The target was human H/ACA ribonucleoprotein complex subunit 2: MTKIKADPDGPEAQAEACSGERTYQELLVNQNPIAQPLASRRLTRKLYKCIKKAVKQKQIRRGVKEVQKFVNKGEKGIMVLAGDTLPIEVYCHLPVMCEDRNLPYVYIPSKTDLGAAAGSKRPTCVIMVKPHEEYQEAYDECLEEVQSLPLPL

The starting binder was a 116-residue nanobody: QLQLVESGGGLVQAGGSMRLSCAASGTIDYLWVGWHRQAPGKQRELVAKILLGYPSYDDSVKGRFTISRDNTKNTVYLQMNSLKVEDTAVYYCAARRGYGREWSYWGQGTQVTVSS

Here is the predicted structure of the unmutated complex.
């Protein structure tokens, strides 16, 4: 959807911003205790756009087993985990694997939305996104933001 | 707020073993907990860390050191075996949430000295 170029002080622009932020804030209540770092609303949307492009180029791995094989082979990418995944035991080893390999990882707030970004009607708890020339700029922007995320409190 | 207190350091001969403890003033169940060390004149370096039951080690200590936790005591341990003179340092316990470059909570440190 094209960004609506409404007056910045107009009611629609303010209402849309408030509604989007409120929806994001509502998702935060379902995050598991290890879902850090959590992407901001803006970074989450950038990640979903990058994932959609990566799917078209067949450059994603989805699901714990496939992602784990990808990481064990030493391939590069960004690991995107859904922070509302329970039980935590399904993927809690993945952050440790990423840190051992200096592989960037980040949580987004909704497994349903992560699945939708990957073109699936089923929830998806983890996706690996590979770099690719067709979306390299979007990928690099996401990577830089993931690598600069502040630590939790 | 969260306080970390190290214990178990001291003098040990090369080839010996020692166990460090890190007691937390509150729950650390979902935090990364790590052991760092700083030798005289050197920068502080991460030695081992653990999230839940999943440990990770620096290559210099892999196979010799074991990090573990006791959930009932809010305590994390560092078992150090086959100690070398190069392991001499002040050892610090630290904790953080999530992926990051900054450890948020630090203990005061405990001295480990390995004599030849």
């Amino acid at each position: 959807m094209t960004k609506i170029k409404a007056d910045p002080d107009g009611p629609e622009a303010q209402a849309e911003a408030c509604s989007g932020e409120r929806t994001y804030q509502e998702l935060l209540v379902n995050q598991n205790p290890i879902a850090q770092p959590l992407a901001s609303r803006r970074l989450t949307r950038k990640l979903y756009k990058c994932i959609k492009k990566a799917v078209k180029q067949k450059q994603i791995r989805r699901g714990v087993k496939e992602v784990q094989k990808f990481v064990n082979k030493g391939e590069k990418g960004i690991m995107v985990l859904a922070g509302d995944t329970l039980p935590i035991e399904v993927y809690c080893h993945l952050p440790v694997m990423c840190e051992d390999r200096n592989l960037p990882y980040v949580y987004i707030p909704s497994k349903t939305d992560l699945g939708a970004a990957a073109g699936s009607k089923r929830p998806t708890c983890v996706i690996m996104v590979k770099p690719h020339e067709e979306y390299q700029e979007a990928y690099d922007e996401c990577l830089e933001e993931v690598q600069s995320l502040p630590l939790p409190l | 707020q969260l306080q970390l207190v190290e214990s178990g350091g001291g003098l040990v001969q090369a080839g010996g073993s020692m166990r460090l403890s890190c007691a937390a003033s509150g729950t650390i169940d979902y935090l990364w907990v790590g052991w760092h060390r700083q030798a005289p004149g050197k920068q502080r370096e991460l030695v081992a860390k653990i999230l839940l039951g999943y440990p990770s080690y620096d290559d210099s200590v892999k196979g010799r050191f074991t990090i573990s936790r006791d959930n009932t005591k809010n305590t994390v341990y560092l078992q150090m075996n086959s100690l070398k003179v190069e392991d001499t340092a002040v050892y610090y316990c630290a904790a953080r949430r999530g992926y990051g470059r900054e450890w948020s909570y630090w203990g005061q440190g405990t001295q480990v000295t390995v004599s030849s």

The site combined a hydrophobic patch on the target (Pro33, Ile34, Ile88, Cys92, Pro95 and Val96), its acidic Glu99 and Asp100, and its C-terminal tail around Pro152. All three of the nanobody's CDR loops made contact. Numbering runs sequentially along each chain and follows no antibody scheme. Every structure and outcome here came from computation, not from an assay.

## Round 1: R97L/R101G

After R97L/R101G, the binder showed parity in predicted affinity with the parent sequence, meaning the best design so far. In CDR3, Leu97 kept the arginine's contact with target Pro152 and added Leu151, while binder position 101 only grazed the tail before and after. The extra hydrophobic contact brought no net benefit, and the pair was not kept.

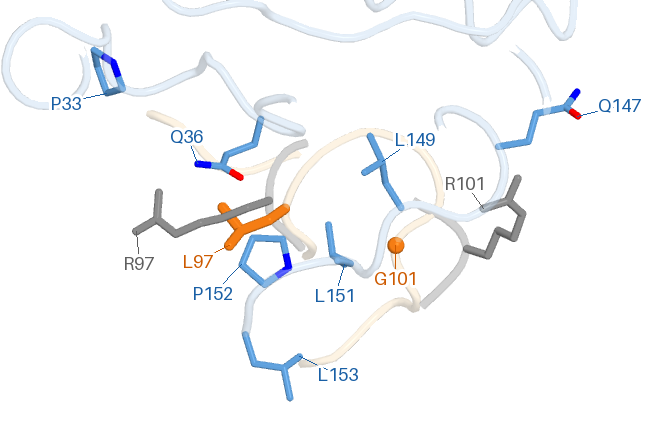
R97L/R101G near target Leu151 and Pro152, with old side chains in gray, new ones in orange and target residues in blue. The close-ups each come from a single predicted structure, whose polar contacts are dashed; the description keeps to bonds found in a majority of the models.

## Round 2: S56K/S104D

The S56K/S104D variant, set against the parent sequence, was predicted to be a far weaker binder. Ser56 in CDR2 had hydrogen-bonded to target Asp100, and Ser104 in CDR3 had brushed target Pro152. Lysine might seem a natural partner for aspartate, but the variant could not be placed reliably, leaving the loss unexplained.

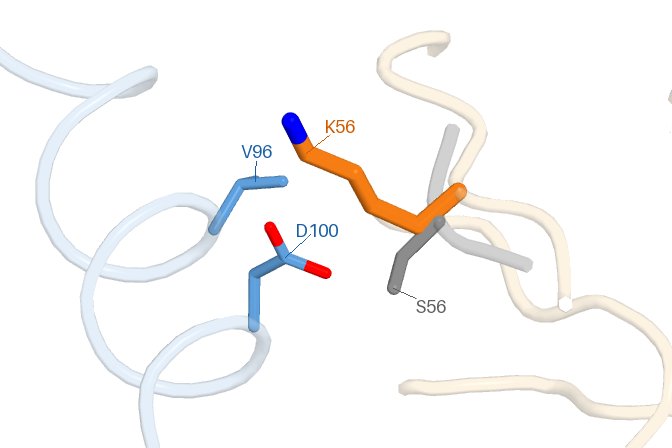
S56K beside target Val96 and Asp100.

## Round 3: Y30G/S56T/R97S

Our calculations indicated that Y30G/S56T/R97S strongly disfavored complex formation. Tyr30 in CDR1 had rested against target Pro33, Ile34 and Ile88, while binder Ser56 and Arg97 had met target Asp100 and Pro152, respectively. No trustworthy complex emerged. Losing the aromatic ring was a plausible cause, though the three changes were not separated.

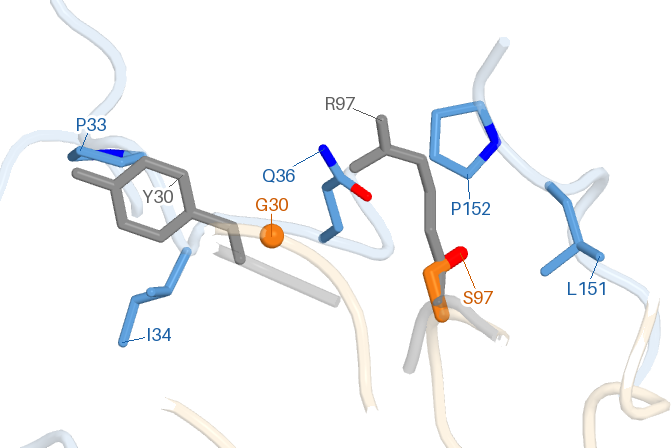
Y30G and R97S near target Pro33, Ile34 and Pro152, with the old binder laid onto the new pose.

## Round 4: G98I

G98I brought a large loss in predicted affinity. Gly98 in CDR3 had sat close to target Gln36, Pro37, Glu99, Tyr105 and Pro152, and with isoleucine the binding mode became uncertain. A branched side chain may have lacked room, or the loop may have needed glycine's backbone freedom.

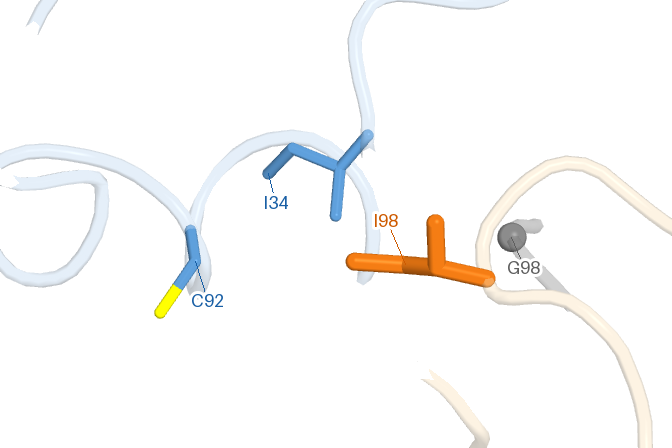
G98I with target Ile34 and Cys92, the old binder superimposed on the new pose.

## Round 5: G98W/G100Y

The G98W/G100Y variant was modelled as a much weaker binder than the parent sequence. Both CDR3 glycines had made only light contact, Gly100 with target Glu99 and Leu151. With large rings in their place, no convincing arrangement was found. Given round 4, the change at 98 could have been enough.

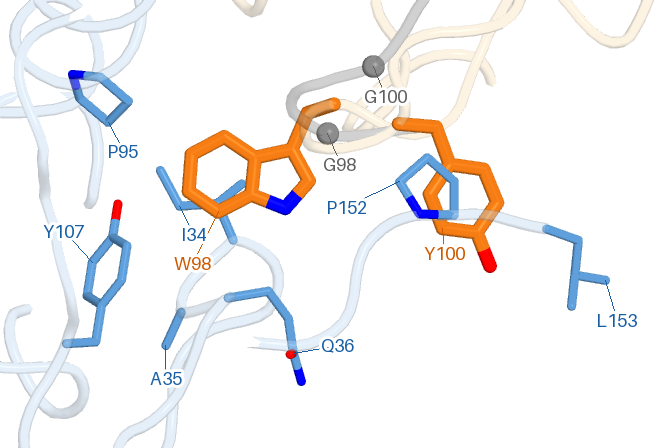
G98W/G100Y near target Gln36, Pro95 and Pro152, with the old binder overlaid on the new pose.

## Round 6: P55W

The calculations indicated that P55W heavily disfavored binding. Pro55 in CDR2 had only skimmed target Val96, yet the variant had no dependable placement. So slight a contact did not explain the loss; proline's rigid backbone may have held its neighbors in position.

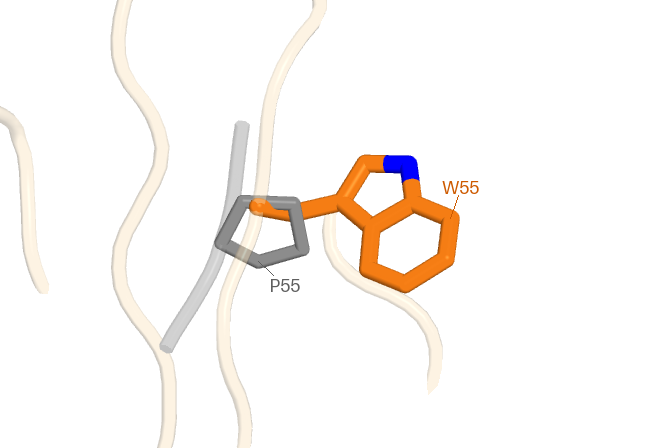
P55W, with no target residue close enough to draw.

## Round 7: W32F/R101G

After W32F/R101G, predicted affinity probably fell, and the parent sequence stayed. Phe32 in CDR1 met target Pro95, Val96 and Glu99, just as tryptophan had, and binder position 101 remained peripheral. The smaller ring may have covered the patch less well, offsetting new CDR3 contacts with target Leu103 and Leu153.

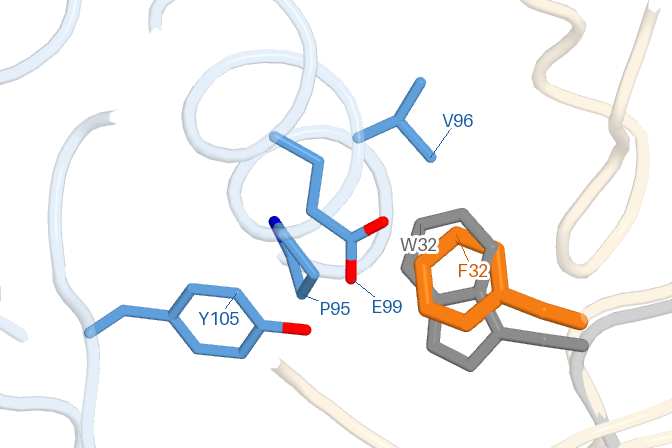
W32F against target Pro95, Val96 and Glu99.

## Round 8: G100Y/R101G

The G100Y/R101G variant was predicted to be a stronger binder and became the parent sequence. Where glycine had offered little, Tyr100 lay against Leu149 and Pro150 in the target's tail, a nonpolar surface suited to a ring. Binder Leu51 also reached target Ile34. Gly101 still made only glancing contact, so the tyrosine seemed the likelier contributor, although it was never tested alone.

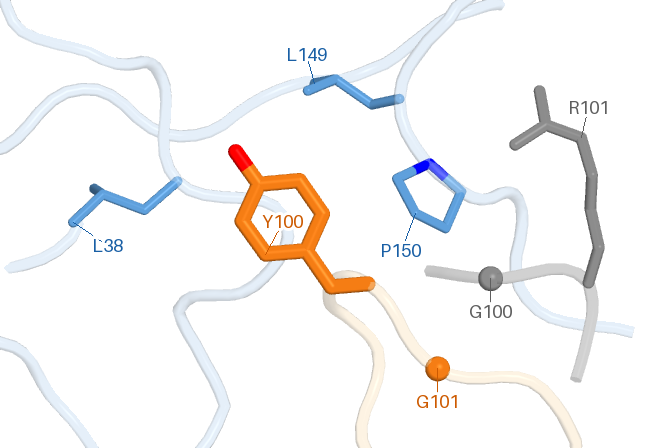
G100Y/R101G near target Leu38, Leu149 and Pro150, with the old binder laid onto the new pose.

## Round 9: S56V/R96K/W103M

Our calculations indicated that S56V/R96K/W103M favored complex formation, and all three changes were carried forward. Binder position 56 traded its hydrogen bond to target Asp100 for packing against Val96 and Glu99. In CDR3, position 96 gave up a salt bridge with target Glu99 to lie along Gln36, Pro152 and Leu153. Binder position 103 had no consistent contact in either form.

The whole nanobody shifted. Its Trp32 left target Pro95 and Glu99 for Pro152 and Leu153, and its Tyr30 lost target Ile34 but hydrogen-bonded to Glu89. Closer engagement of the tail may explain the gain, but no single change could be credited.

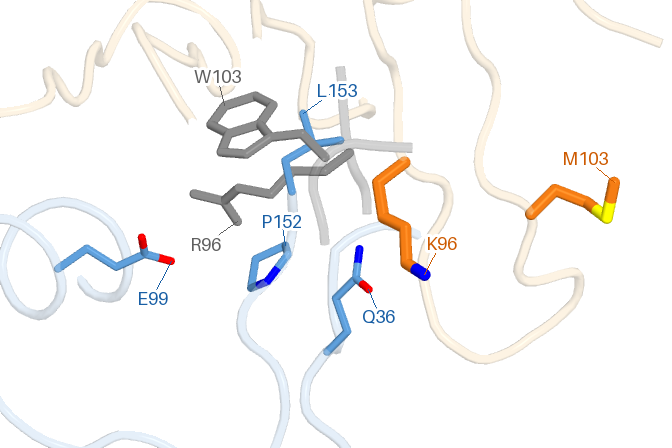
R96K and W103M with target Gln36, Glu99, Pro152 and Leu153.

## Round 10: W32Y/G98L

After W32Y/G98L, the binder showed a steep drop in predicted affinity. Tyr32 held the target's tail but lacked tryptophan's contact with target Val96. Leu98 touched target Ile34, Gln36 and Pro152, but lost the backbone-to-backbone hydrogen bond that Gly98 had by then formed with target Pro33. A new salt bridge from binder Lys62 to target Asp100 did not compensate.

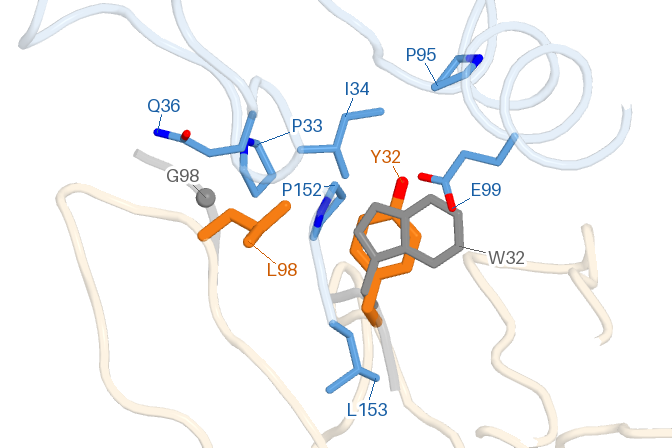
W32Y/G98L among target Pro33, Ile34, Gln36, Pro152 and Leu153.

## Round 11: K96M/Y99M

Set against the parent sequence, K96M/Y99M was a stronger binder in the predictions, and it was kept. Met96 met target Gln36, Pro152 and Leu153 as lysine had, while binder position 99 went from grazing target Leu28 to grazing Gln36. An uncharged chain may have suited the hydrophobic tail better, though either change could have been responsible.

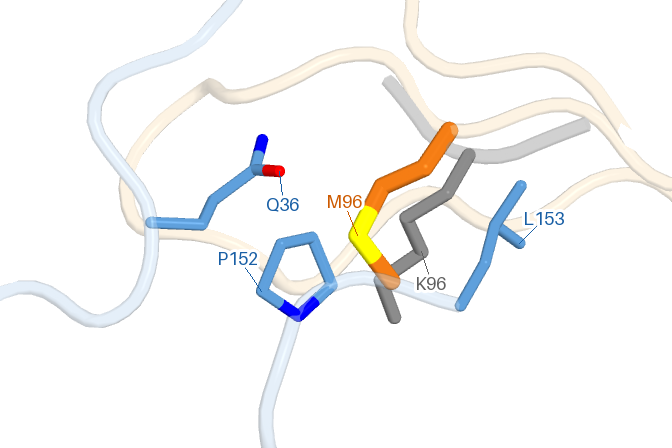
K96M beside target Gln36, Pro152 and Leu153.

## Round 12: Y30W/G98L

By our calculations, Y30W/G98L disfavored complex formation. Binder Tyr30 had contacted target Pro33 and Ile88 and hydrogen-bonded to Glu89, whereas tryptophan found no steady partner. Leu98 touched target Pro33 but again lacked the backbone bond. Binder Leu31 moved onto the hydrophobic patch, apparently too little to offset these losses and others at target Val96 and Leu153.

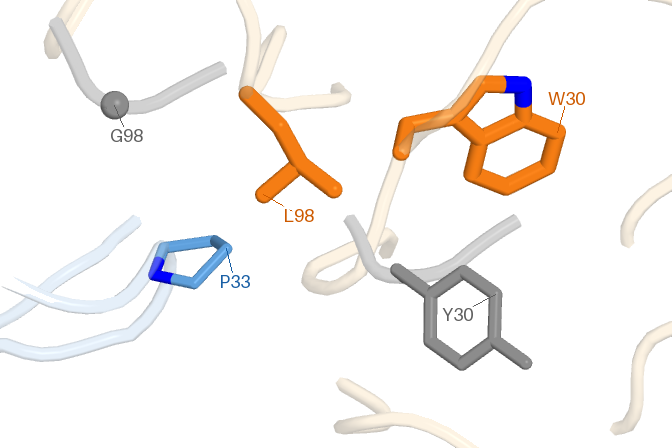
Y30W/G98L with target Pro33, the old binder superimposed on the new pose.

## Round 13: K49H/A95F/G98H

With K49H/A95F/G98H, predicted affinity fell sharply. Lys49 in CDR2 had formed a salt bridge with target Glu99 and a hydrogen bond to the Pro152 backbone, a role that the shorter, mostly neutral histidine would struggle to fill. In CDR3, Ala95 had brushed target Leu153 and Gly98 had bonded to target Pro33. No reliable complex was obtained, and any of the changes could have contributed.

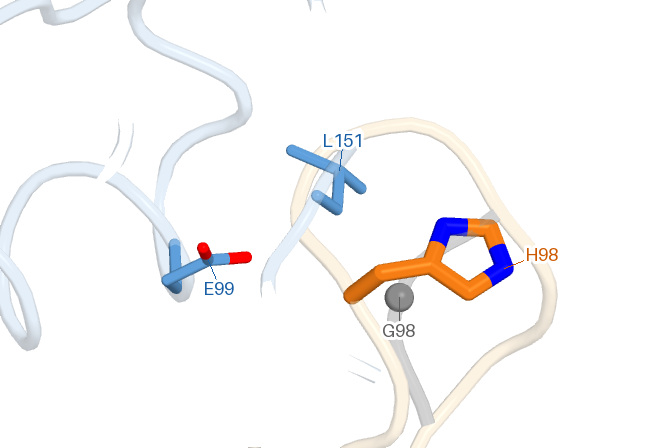
G98H near target Glu99 and Leu151, with the old binder overlaid on the new pose.

## Round 14: M99G

The M99G variant was computed to be a stronger binder and replaced the parent sequence. In CDR3, Met99 had only skimmed target Gln36, and Gly99 sat lightly beside target Gln31, Asn32, Pro33 and Ala35. These faint contacts did not explain the gain; glycine may have let the two loops settle together more easily.

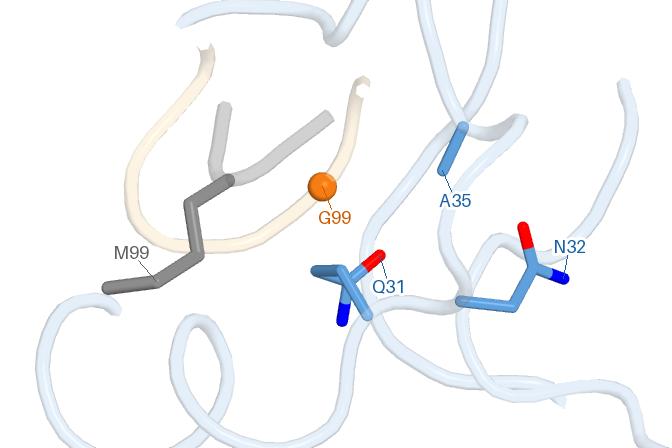
M99G beside target Gln31, Asn32 and Ala35.

## What this target wants from a binder

The best design carried S56V/R96M/Y99G/G100Y/R101G/W103M and was predicted to bind far better than the start, with a confidently modelled interface: QLQLVESGGGLVQAGGSMRLSCAASGTIDYLWVGWHRQAPGKQRELVAKILLGYPVYDDSVKGRFTISRDNTKNTVYLQMNSLKVEDTAVYYCAAMRGGYGEMSYWGQGTQVTVSS

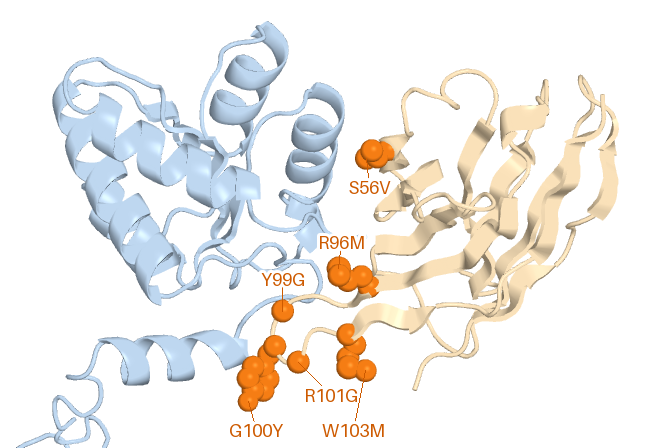
The final complex, with the target in pale blue, the binder in pale orange and side chains that differ from the start as orange spheres.

The predictions favored a largely hydrophobic binder face. Binder Leu51, Leu52, Tyr54 and Val56 covered the target helix around Cys92 and Val96. Binder Trp32, Ala94 and an uncharged Met96 gathered around the target's tail, while the aromatic Tyr100 ended up against target Leu28 and Val29.

A few polar links completed the interface: binder Tyr30 to target Glu89, a positive Lys49 to target Glu99, framework His36 to the backbone of target Leu153, and Gly98 to the backbone of target Pro33.

The predictions also favored glycine at binder positions 98 and 99. Bulk at 98 was the clearest thing to avoid, since every variant carrying it lost, and tryptophan in place of Pro55 also fared badly. Keeping binder Tyr30, Trp32 and Lys49 looked prudent, though each was only ever replaced alongside other changes.